The binder covered a largely helical surface of NblA, the phycobilisome degradation protein of cyanobacteria. On this surface, methionine, leucine and phenylalanine side chains lay among polar glutamines and charged residues, several of them arginines.

Target sequence: MLIREIVQQALKTRYLTREAEDQLRQLLRSKYDSQDLQAFMNLQNAVMEGQVQQESRPFLDNLLILRDDKLSCI

Starting binder, a helical miniprotein of 78 residues: SPIARRLEREAKKTLREIARVAKEIGPEAISVYKQADRMYKKVMTNPEMRTEKGLKRLLNALENILEVLEDQLELEQQ

Modelled complex:
């Protein structure tokens, strides 16, 4: 499955599964073209704007309650 | 908000690392840095996004970008 197809599906469903994230990371460790990198950037913009939720990164309130080494421990 | 100020500092730090790594990779990665910089500025100039939640989403996106660029740089050095 191409990087662009994984990104398009995540944008359409507004959700990035662990499986899709693992596929993206594996594909991004191999050779990819500029269109694939731009698709990845489009996905990151959607994450920043709250348009896509990552299954691997649950709501930040859970992370803040349990542990956030960058925010509470340092 | 102390948490928000810390998140702002972490986002800026992450953006600077993106710039550093992108310069080592080359022009396409520099374009990625410029887009990350635009994302940062969008949040920092919009009060409705410059909240604790918005800053966490920004930092999350910037960390994803940095990770990909670091992986790319590592592969080029092998």
């Amino acid at each position: 499955m191409l990087i662009r197809e994984i990104v398009q599906q995540a944008l359409k469903t507004r959700y990035l599964t662990r499986e899709a994230e693992d596929q993206l990371r594996q594909l991004l460790r191999s050779k990819y073209d500029s269109q694939d990198l731009q698709a990845f950037m489009n996905l990151q913009n959607a994450v920043m704007e709250g348009q896509v939720q990552q299954e691997s990164r649950p709501f930040l309130d859970n992370l803040l309650i349990l542990r956030d080494d960058k925010l509470s421990c340092i | 908000s102390p948490i928000a100020r810390r998140l702002e500092r972490e986002a800026k730090k992450t953006l600077r690392e993106i710039a550093r790594v992108a310069k080592e990779i080359g022009p396409e990665a520099i374009s990625v840095y410029k887009q990350a910089d635009r994302m940062y500025k969008k949040v920092m100039t919009n009060p409705e996004m410059r909240t604790e939640k918005g800053l966490k989403r920004l930092l999350n996106a910037l960390e994803n970008i940095l990770e990909v660029l670091e992986d790319q740089l590592e592969l080029e050095q092998q």

The structures and binding effects described here, however plausible, were computed and not measured. Each mutant was made from the running best binder and compared with it.

## Mutant 1

With Gln35 to Arg and Leu58 to Phe, predicted interaction with the target was essentially unaffected. Like the glutamine, Arg35 hydrogen-bonded to target Gln38 and lay against Met41, and it also reached target Asn42. Phe58 rested on target Met48, as the leucine had. Binder Met39, meanwhile, lost touch with target Gln44 and Asn45, so gains and losses may have cancelled. Neither mutation was kept.

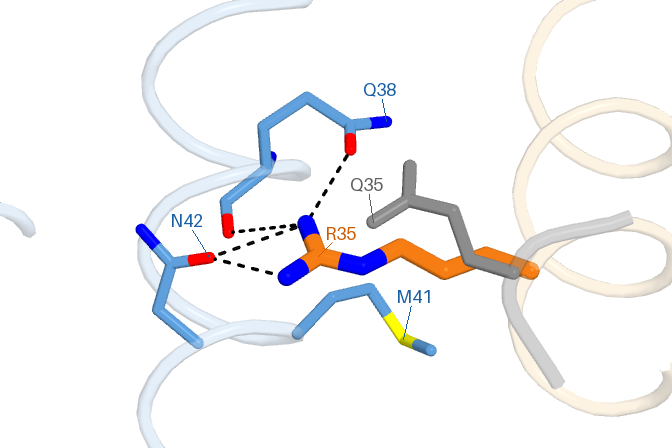
Gln35 to Arg, with the old side chain in gray, the new one in orange, and target Gln38, Met41 and Asn42 in blue. Each close-up shows one of several predicted models, with close polar atoms joined by dashes; the description keeps to bonds found in a majority of the models.

## Mutant 2

The Leu75 to Ala variant was predicted to bind more avidly than the running best. Both side chains, near the end of the third helix, touched target Arg29. Elsewhere, binder Ala61 met target Met48, and binder Glu67 formed a salt bridge with target Arg57 while nearing the like-charged Glu21. Alanine may have let the helix settle more comfortably. This mutant became the running best.

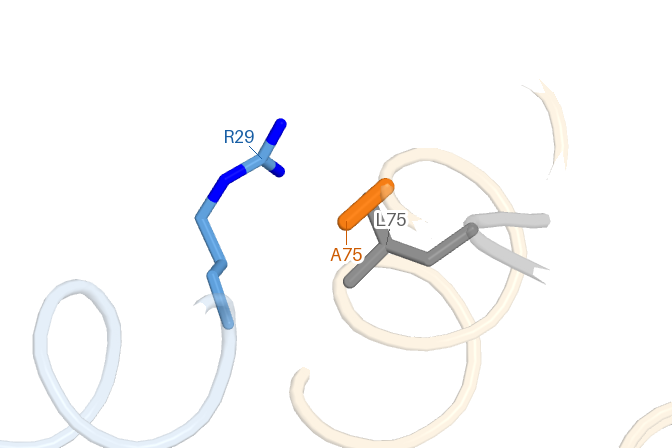
Leu75 to Ala beside target Arg29.

## Mutant 3

As long as Lys42 to Ala and Lys56 to Gln were included, the binder was expected to outbind the running best. Position 42 gave up its salt bridge with target Glu49, and Gln56 only grazed target Leu60, where the lysine had rested. Binder Asn60 also lost hydrogen bonds to target Gln54 and Arg57. These losses did not explain the gain, and neither mutation was tested alone. Both were carried forward.

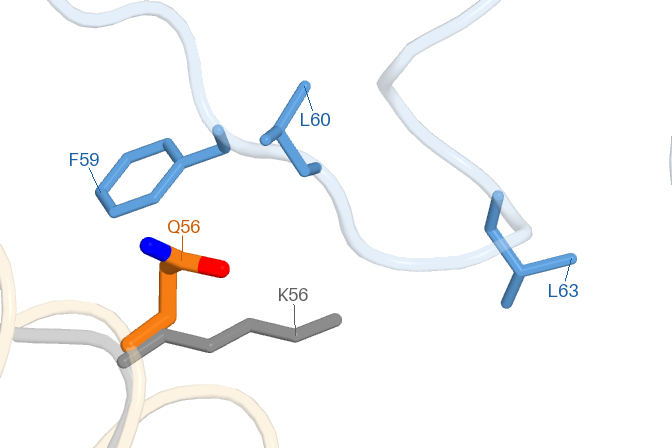
Lys56 to Gln near target Phe59, Leu60 and Leu63.

## Mutant 4

The computed effect of Arg57 to Asn and Glu63 to Gln on binding was neutral. In the third helix, Asn57 stayed against target Met48 but no longer reached Gly50. Gln63 replaced a salt bridge to the target's own Arg57 with a hydrogen bond, suggesting that this charge pairing was dispensable. The running best stood.

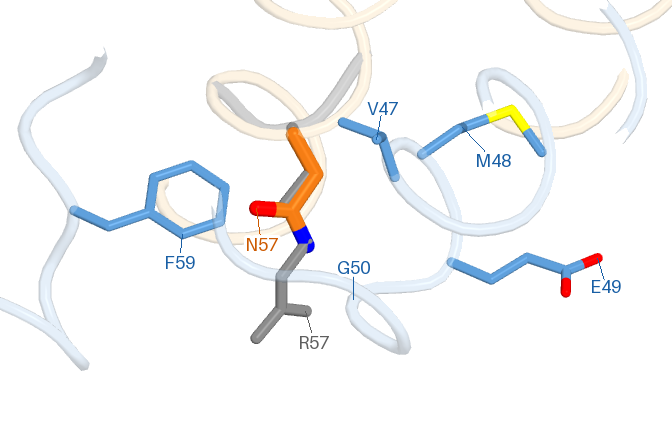
Binder Arg57 to Asn near target Val47, Met48 and Gly50.

## Mutant 5

With Ala75 back to Leu, the binder was predicted to hold the target less avidly. Leucine still touched target Arg29, but binder Gln72 lost its hydrogen bond to the backbone of target Leu28 and its packing against Tyr32. The reversal supported the earlier preference for alanine over leucine, and Ala75 stayed.

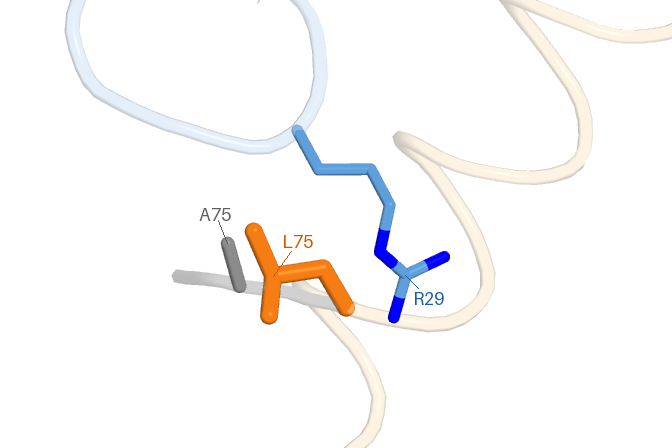
Ala75 to Leu beside target Arg29.

## Mutant 6

What Arg57 to Asn did alone, basically, was leave predicted binding as it was. The shorter side chain again kept target Met48 and let go of Gly50, while binder Ala61 picked up target Val47. Arginine's length and charge therefore seemed unnecessary here. The mutation was not adopted.

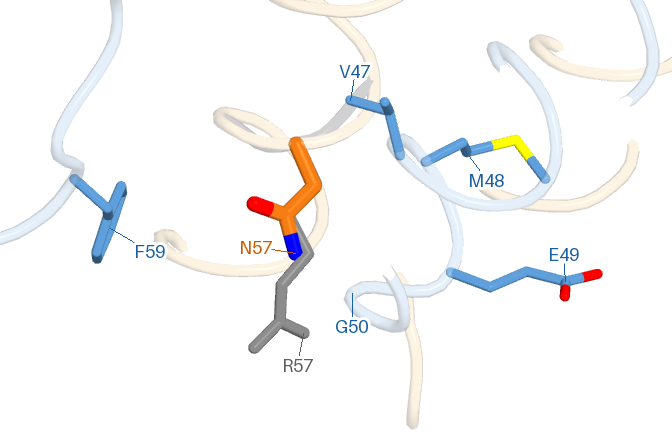
Binder Arg57 to Asn with target Met48, Glu49 and Gly50.

## Mutant 7

Under Lys13 to Glu and Glu76 to Ala, the modelled interaction was about the same. Neither position, one in the first helix and one at the end of the third, made lasting contact with the target before or after, which probably explained the tolerance. Both mutations were left behind.

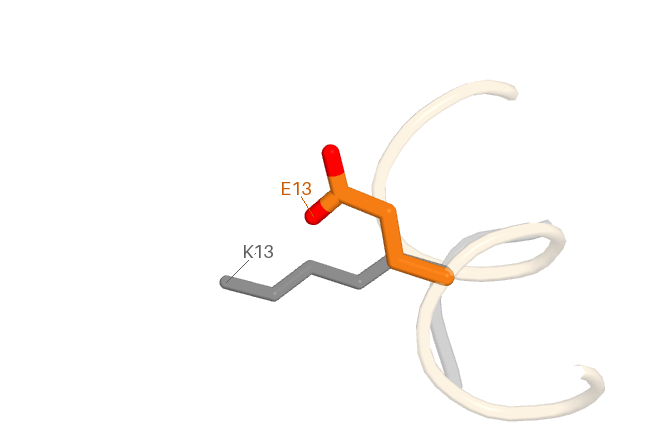
Lys13 to Glu, with no target residue near enough to be drawn.

## Mutant 8

The variant with Arg57 to Lys and Glu74 to Asp was expected to bind about as well as the running best. Both mutations conserved charge. Lys57 retained target Met48 and Gly50 and added Phe59, while Asp74 preserved the salt bridge to target Arg29. Similar chemistry apparently did a similar job, and neither was retained.

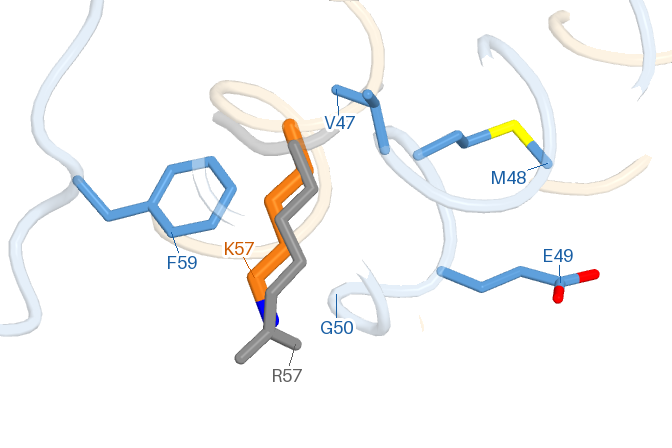
Binder Arg57 to Lys near target Met48, Gly50 and Phe59.

## Mutant 9

When Asp71 to Trp was included, the binder was predicted to underperform the running best. The aspartate, on the third helix, had formed a salt bridge with target Arg25 and touched Arg29. Tryptophan lay across target Arg25, Leu28 and Arg29, but the binder shifted, and its Asn64 lost hydrogen bonds to target Gln54 and Arg57. A bulky neutral ring seemed a poor substitute for an acid beside these arginines, and Asp71 remained.

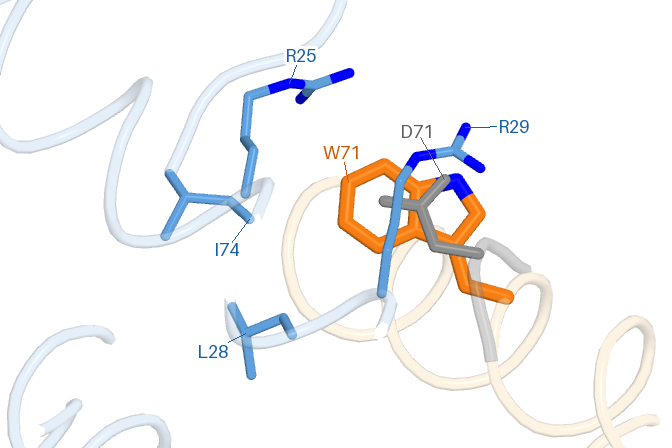
Asp71 to Trp among target Arg25, Leu28 and Arg29.

## Mutant 10

The predicted effect of Glu28 to Lys and Glu63 to Ile was neutral. In the second helix, Glu28 had leaned on target Leu37, whereas lysine only brushed it and Tyr32. Ile63 lay against target Arg57 without a salt bridge, again suggesting that position 63 did not need a charge. Neither mutation was carried forward.

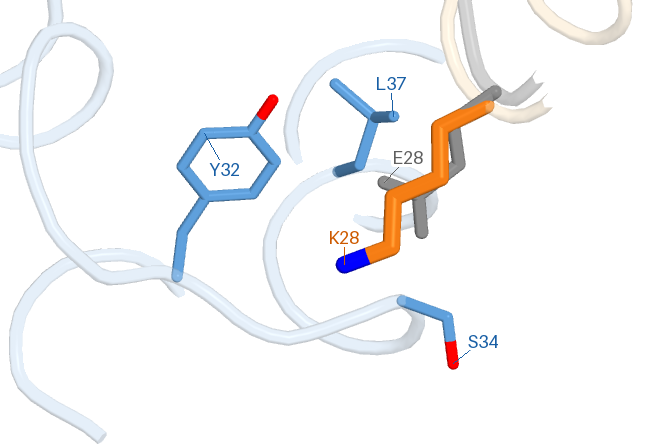
Glu28 to Lys near target Tyr32, Ser34 and Leu37.

## Mutant 11

With Gln35 to Arg alone, the binder was expected to bind much as before. Arginine stayed against target Met41 and moved the hydrogen bond from target Gln38 to Asn42, while binder Met39 lost target Asn45. Swapping polar partners looked like an even trade, and Gln35 was kept.

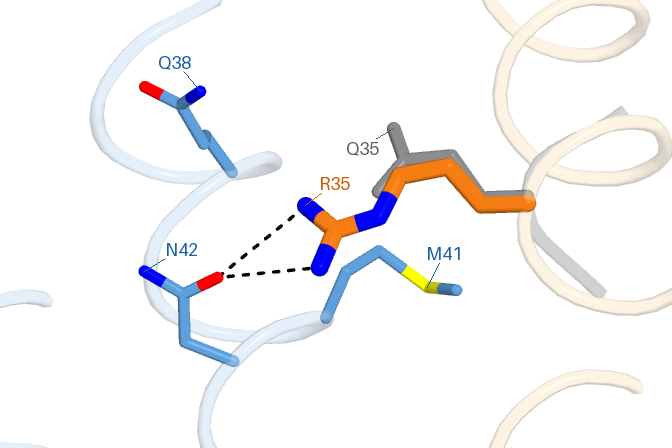
Gln35 to Arg with target Gln38, Met41 and Asn42.

## Mutant 12

What Arg57 to Ile did was sharply reduce predicted binding. Isoleucine kept target Met48 and exchanged Gly50 for Leu60 and Leu63. Further along the helix, binder Ala61 left target Gln44, binder Glu67 lost its salt bridge to target Arg57, and binder Gln72 lost its bond to the target's Leu28 backbone. Since asparagine and lysine were tolerated, a branched hydrophobic side chain may have drawn the interface into a poorer arrangement. It was discarded.

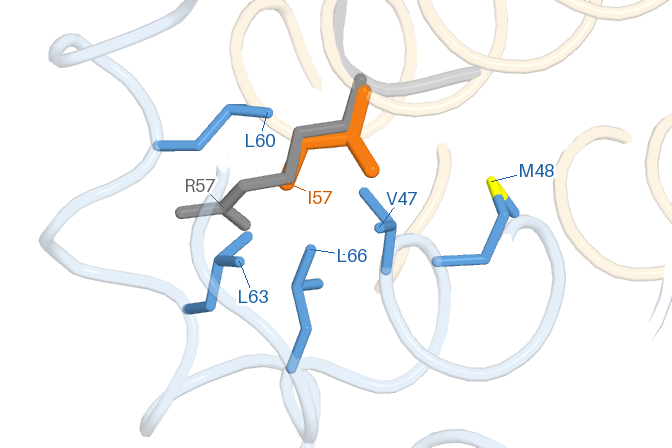
Binder Arg57 to Ile near target Met48, Leu60 and Leu63, with the old binder laid onto the new pose.

## Mutant 13

Under Glu67 to Asp, the computed interaction was essentially unaffected. The shorter acid kept the salt bridges to target Arg25 and Arg57 and remained near target Glu21. Either length seemed able to bring a carboxylate to these arginines. The running best did not change.

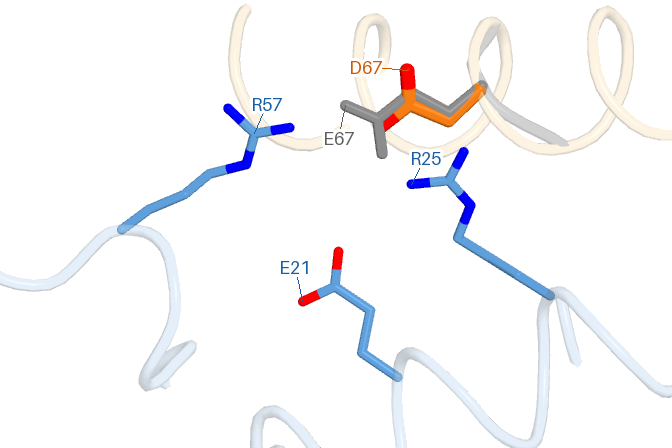
Glu67 to Asp among target Glu21, Arg25 and Arg57.

## Mutant 14

The Gln72 to Met variant was predicted to bind about as well as the running best. Methionine gave up hydrogen bonds to target Tyr32 and the Leu28 backbone but still lay against the tyrosine. A flexible side chain on an aromatic ring may have made up the difference. Gln72 stayed.

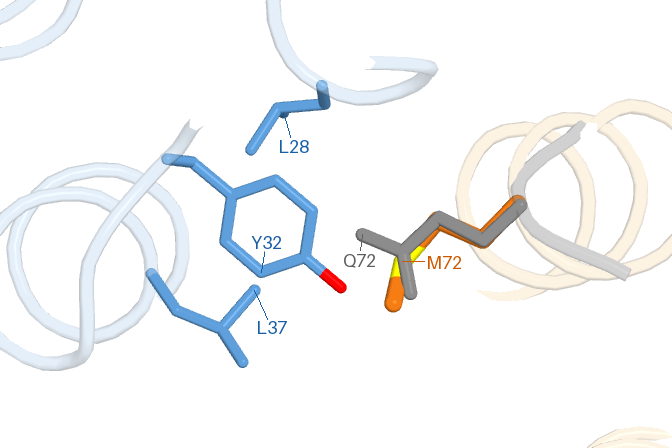
Gln72 to Met near target Leu28, Tyr32 and Leu37.

## Mutant 15

With Asn60 to Arg and Ile65 to Met included, the binder was expected to fall far short of the running best. Asn60 had rested on target Arg57, and Arg60 brought a positive charge close to that same residue. Met65 kept target Gln44 but lost Met41. The binder shifted, and its Glu63 no longer paired with target Arg57. Charge repulsion and poorer hydrophobic packing were both plausible causes, but they could not be separated. Both mutations were dropped.

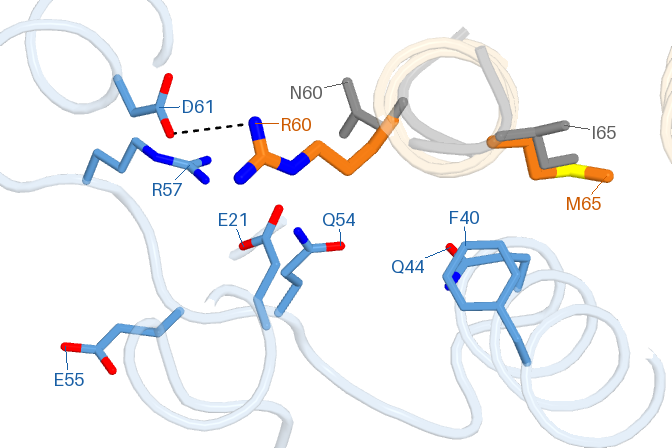
Asn60 to Arg and Ile65 to Met with target Phe40, Gln44, Gln54 and Arg57.

## Mutant 16

The modelled effect of Val68 to Tyr and Asp71 to Trp on binding was strongly detrimental. Valine had nestled against target Leu28 and Phe40, and tyrosine extended to Tyr32 and Leu37 as well. However, binder position 71 lost its salt bridge to target Arg25, as did binder Glu67 to target Arg57. Trp71 had already been unfavorable alone, and the larger drop suggested that bulk at 68 added to the cost. The pair was rejected.

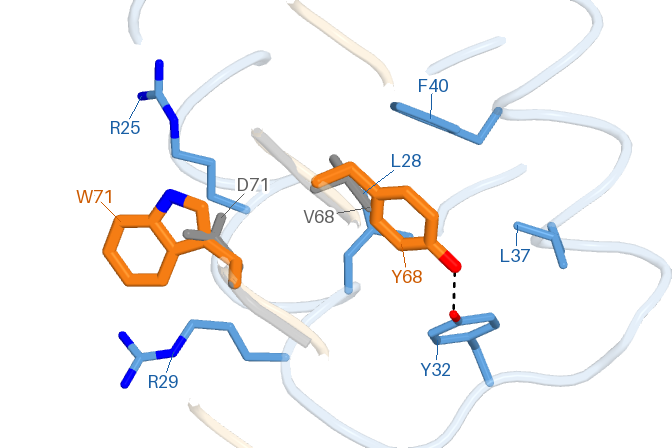
Val68 to Tyr and Asp71 to Trp with target Arg25, Leu28, Tyr32 and Phe40.

## Mutant 17

With Glu63 to Trp, the binder was predicted to bind much as before. Tryptophan replaced the salt bridge to target Arg57 with packing against that residue and target Ile65, Leu66 and Arg67. The binder's first helix also met target Leu64, while its Gln72 lost a hydrogen bond to target Tyr32. The broader contact brought no evident benefit, and Glu63 remained.

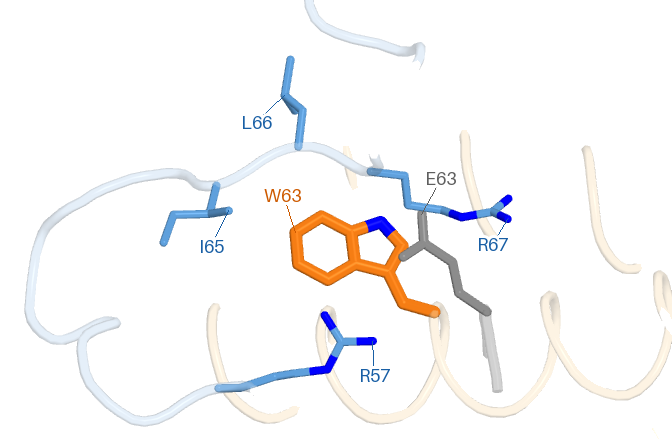
Glu63 to Trp near target Arg57, Ile65, Leu66 and Arg67.

## Mutant 18

What Gln56 to Gly and Gln72 to Val did together was reduce predicted binding. Glycine lost a faint contact with target Leu60. Valine still touched target Tyr32 but could not hydrogen-bond to it or to the Leu28 backbone. Methionine had shed those bonds without penalty, so the cause may instead have been that glycine and valine both suit helices less well than glutamine. Neither was tested alone or kept.

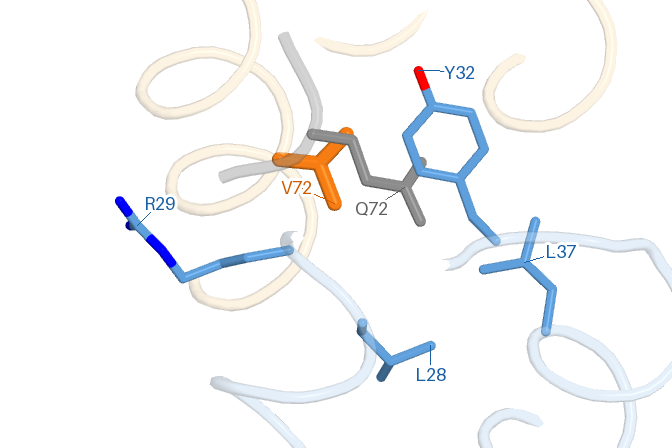
Gln72 to Val near target Leu28, Arg29 and Tyr32.

## Mutant 19

Under Arg57 to Asn and Ala75 to Ile, the predicted interaction was about the same. Asn57 again held target Met48 without Gly50, and Ile75 touched target Arg29 as alanine had. Binder Gln72 lost the same contacts as it had with Leu75, so neither those losses nor size alone explained leucine's penalty. The running best stood.

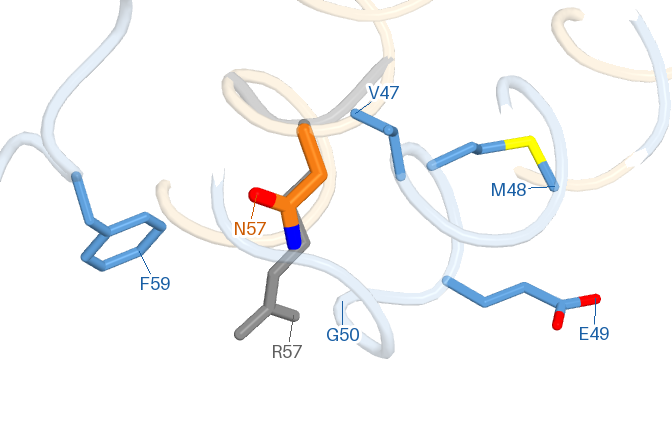
Binder Arg57 to Asn beside target Val47, Met48 and Gly50.

## What the predictions favored

The best design overall was mutant 3, which carried Lys42 to Ala, Lys56 to Gln and Leu75 to Ala. Its interface was modelled with confidence, and it was predicted to bind far better than the start.

Final sequence: SPIARRLEREAKKTLREIARVAKEIGPEAISVYKQADRMYKAVMTNPEMRTEKGLQRLLNALENILEVLEDQLEAEQQ

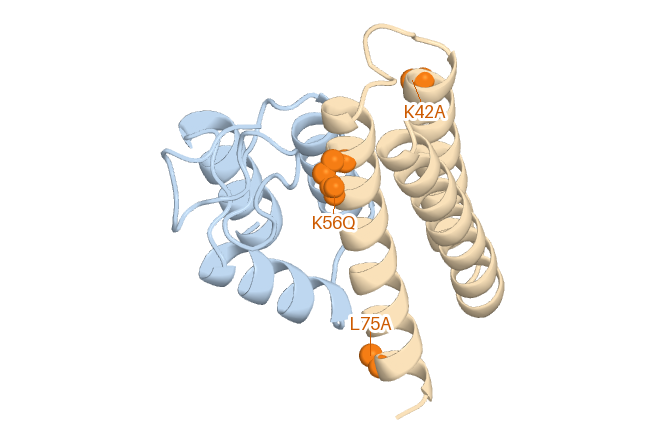
The final complex, with the target in pale blue, the binder in pale orange and the side chains that differ from the start as orange spheres.

The predictions favored a binder that presented hydrophobic side chains from its second and third helices. Binder Val32 and Ile65 covered target Met41; binder Met39, Val43 and Leu58 gathered around target Met48; and the compact Val68 met target Leu28 and Phe40. Polar groups completed the interface, with binder Asn64 hydrogen-bonding to target Gln44, Gln54 and Arg57, and acids at binder positions 67, 71 and 74 facing the target's arginines. Several of these positions were never varied, so their roles rested on the structures alone.

Within the binder, alanine was favored over leucine at 75, and Ala42 with Gln56 over the original lysines. Position 63 accepted varied chemistry, 35 took glutamine or arginine, 72 took glutamine or methionine, and 57 did best with a polar or basic side chain. The changes to avoid were isoleucine at 57, tryptophan at 71 (especially with tyrosine at 68), Arg60 together with Met65, and Gly56 together with Val72. Throughout, reaching more of the target with a larger side chain did not by itself improve predicted binding.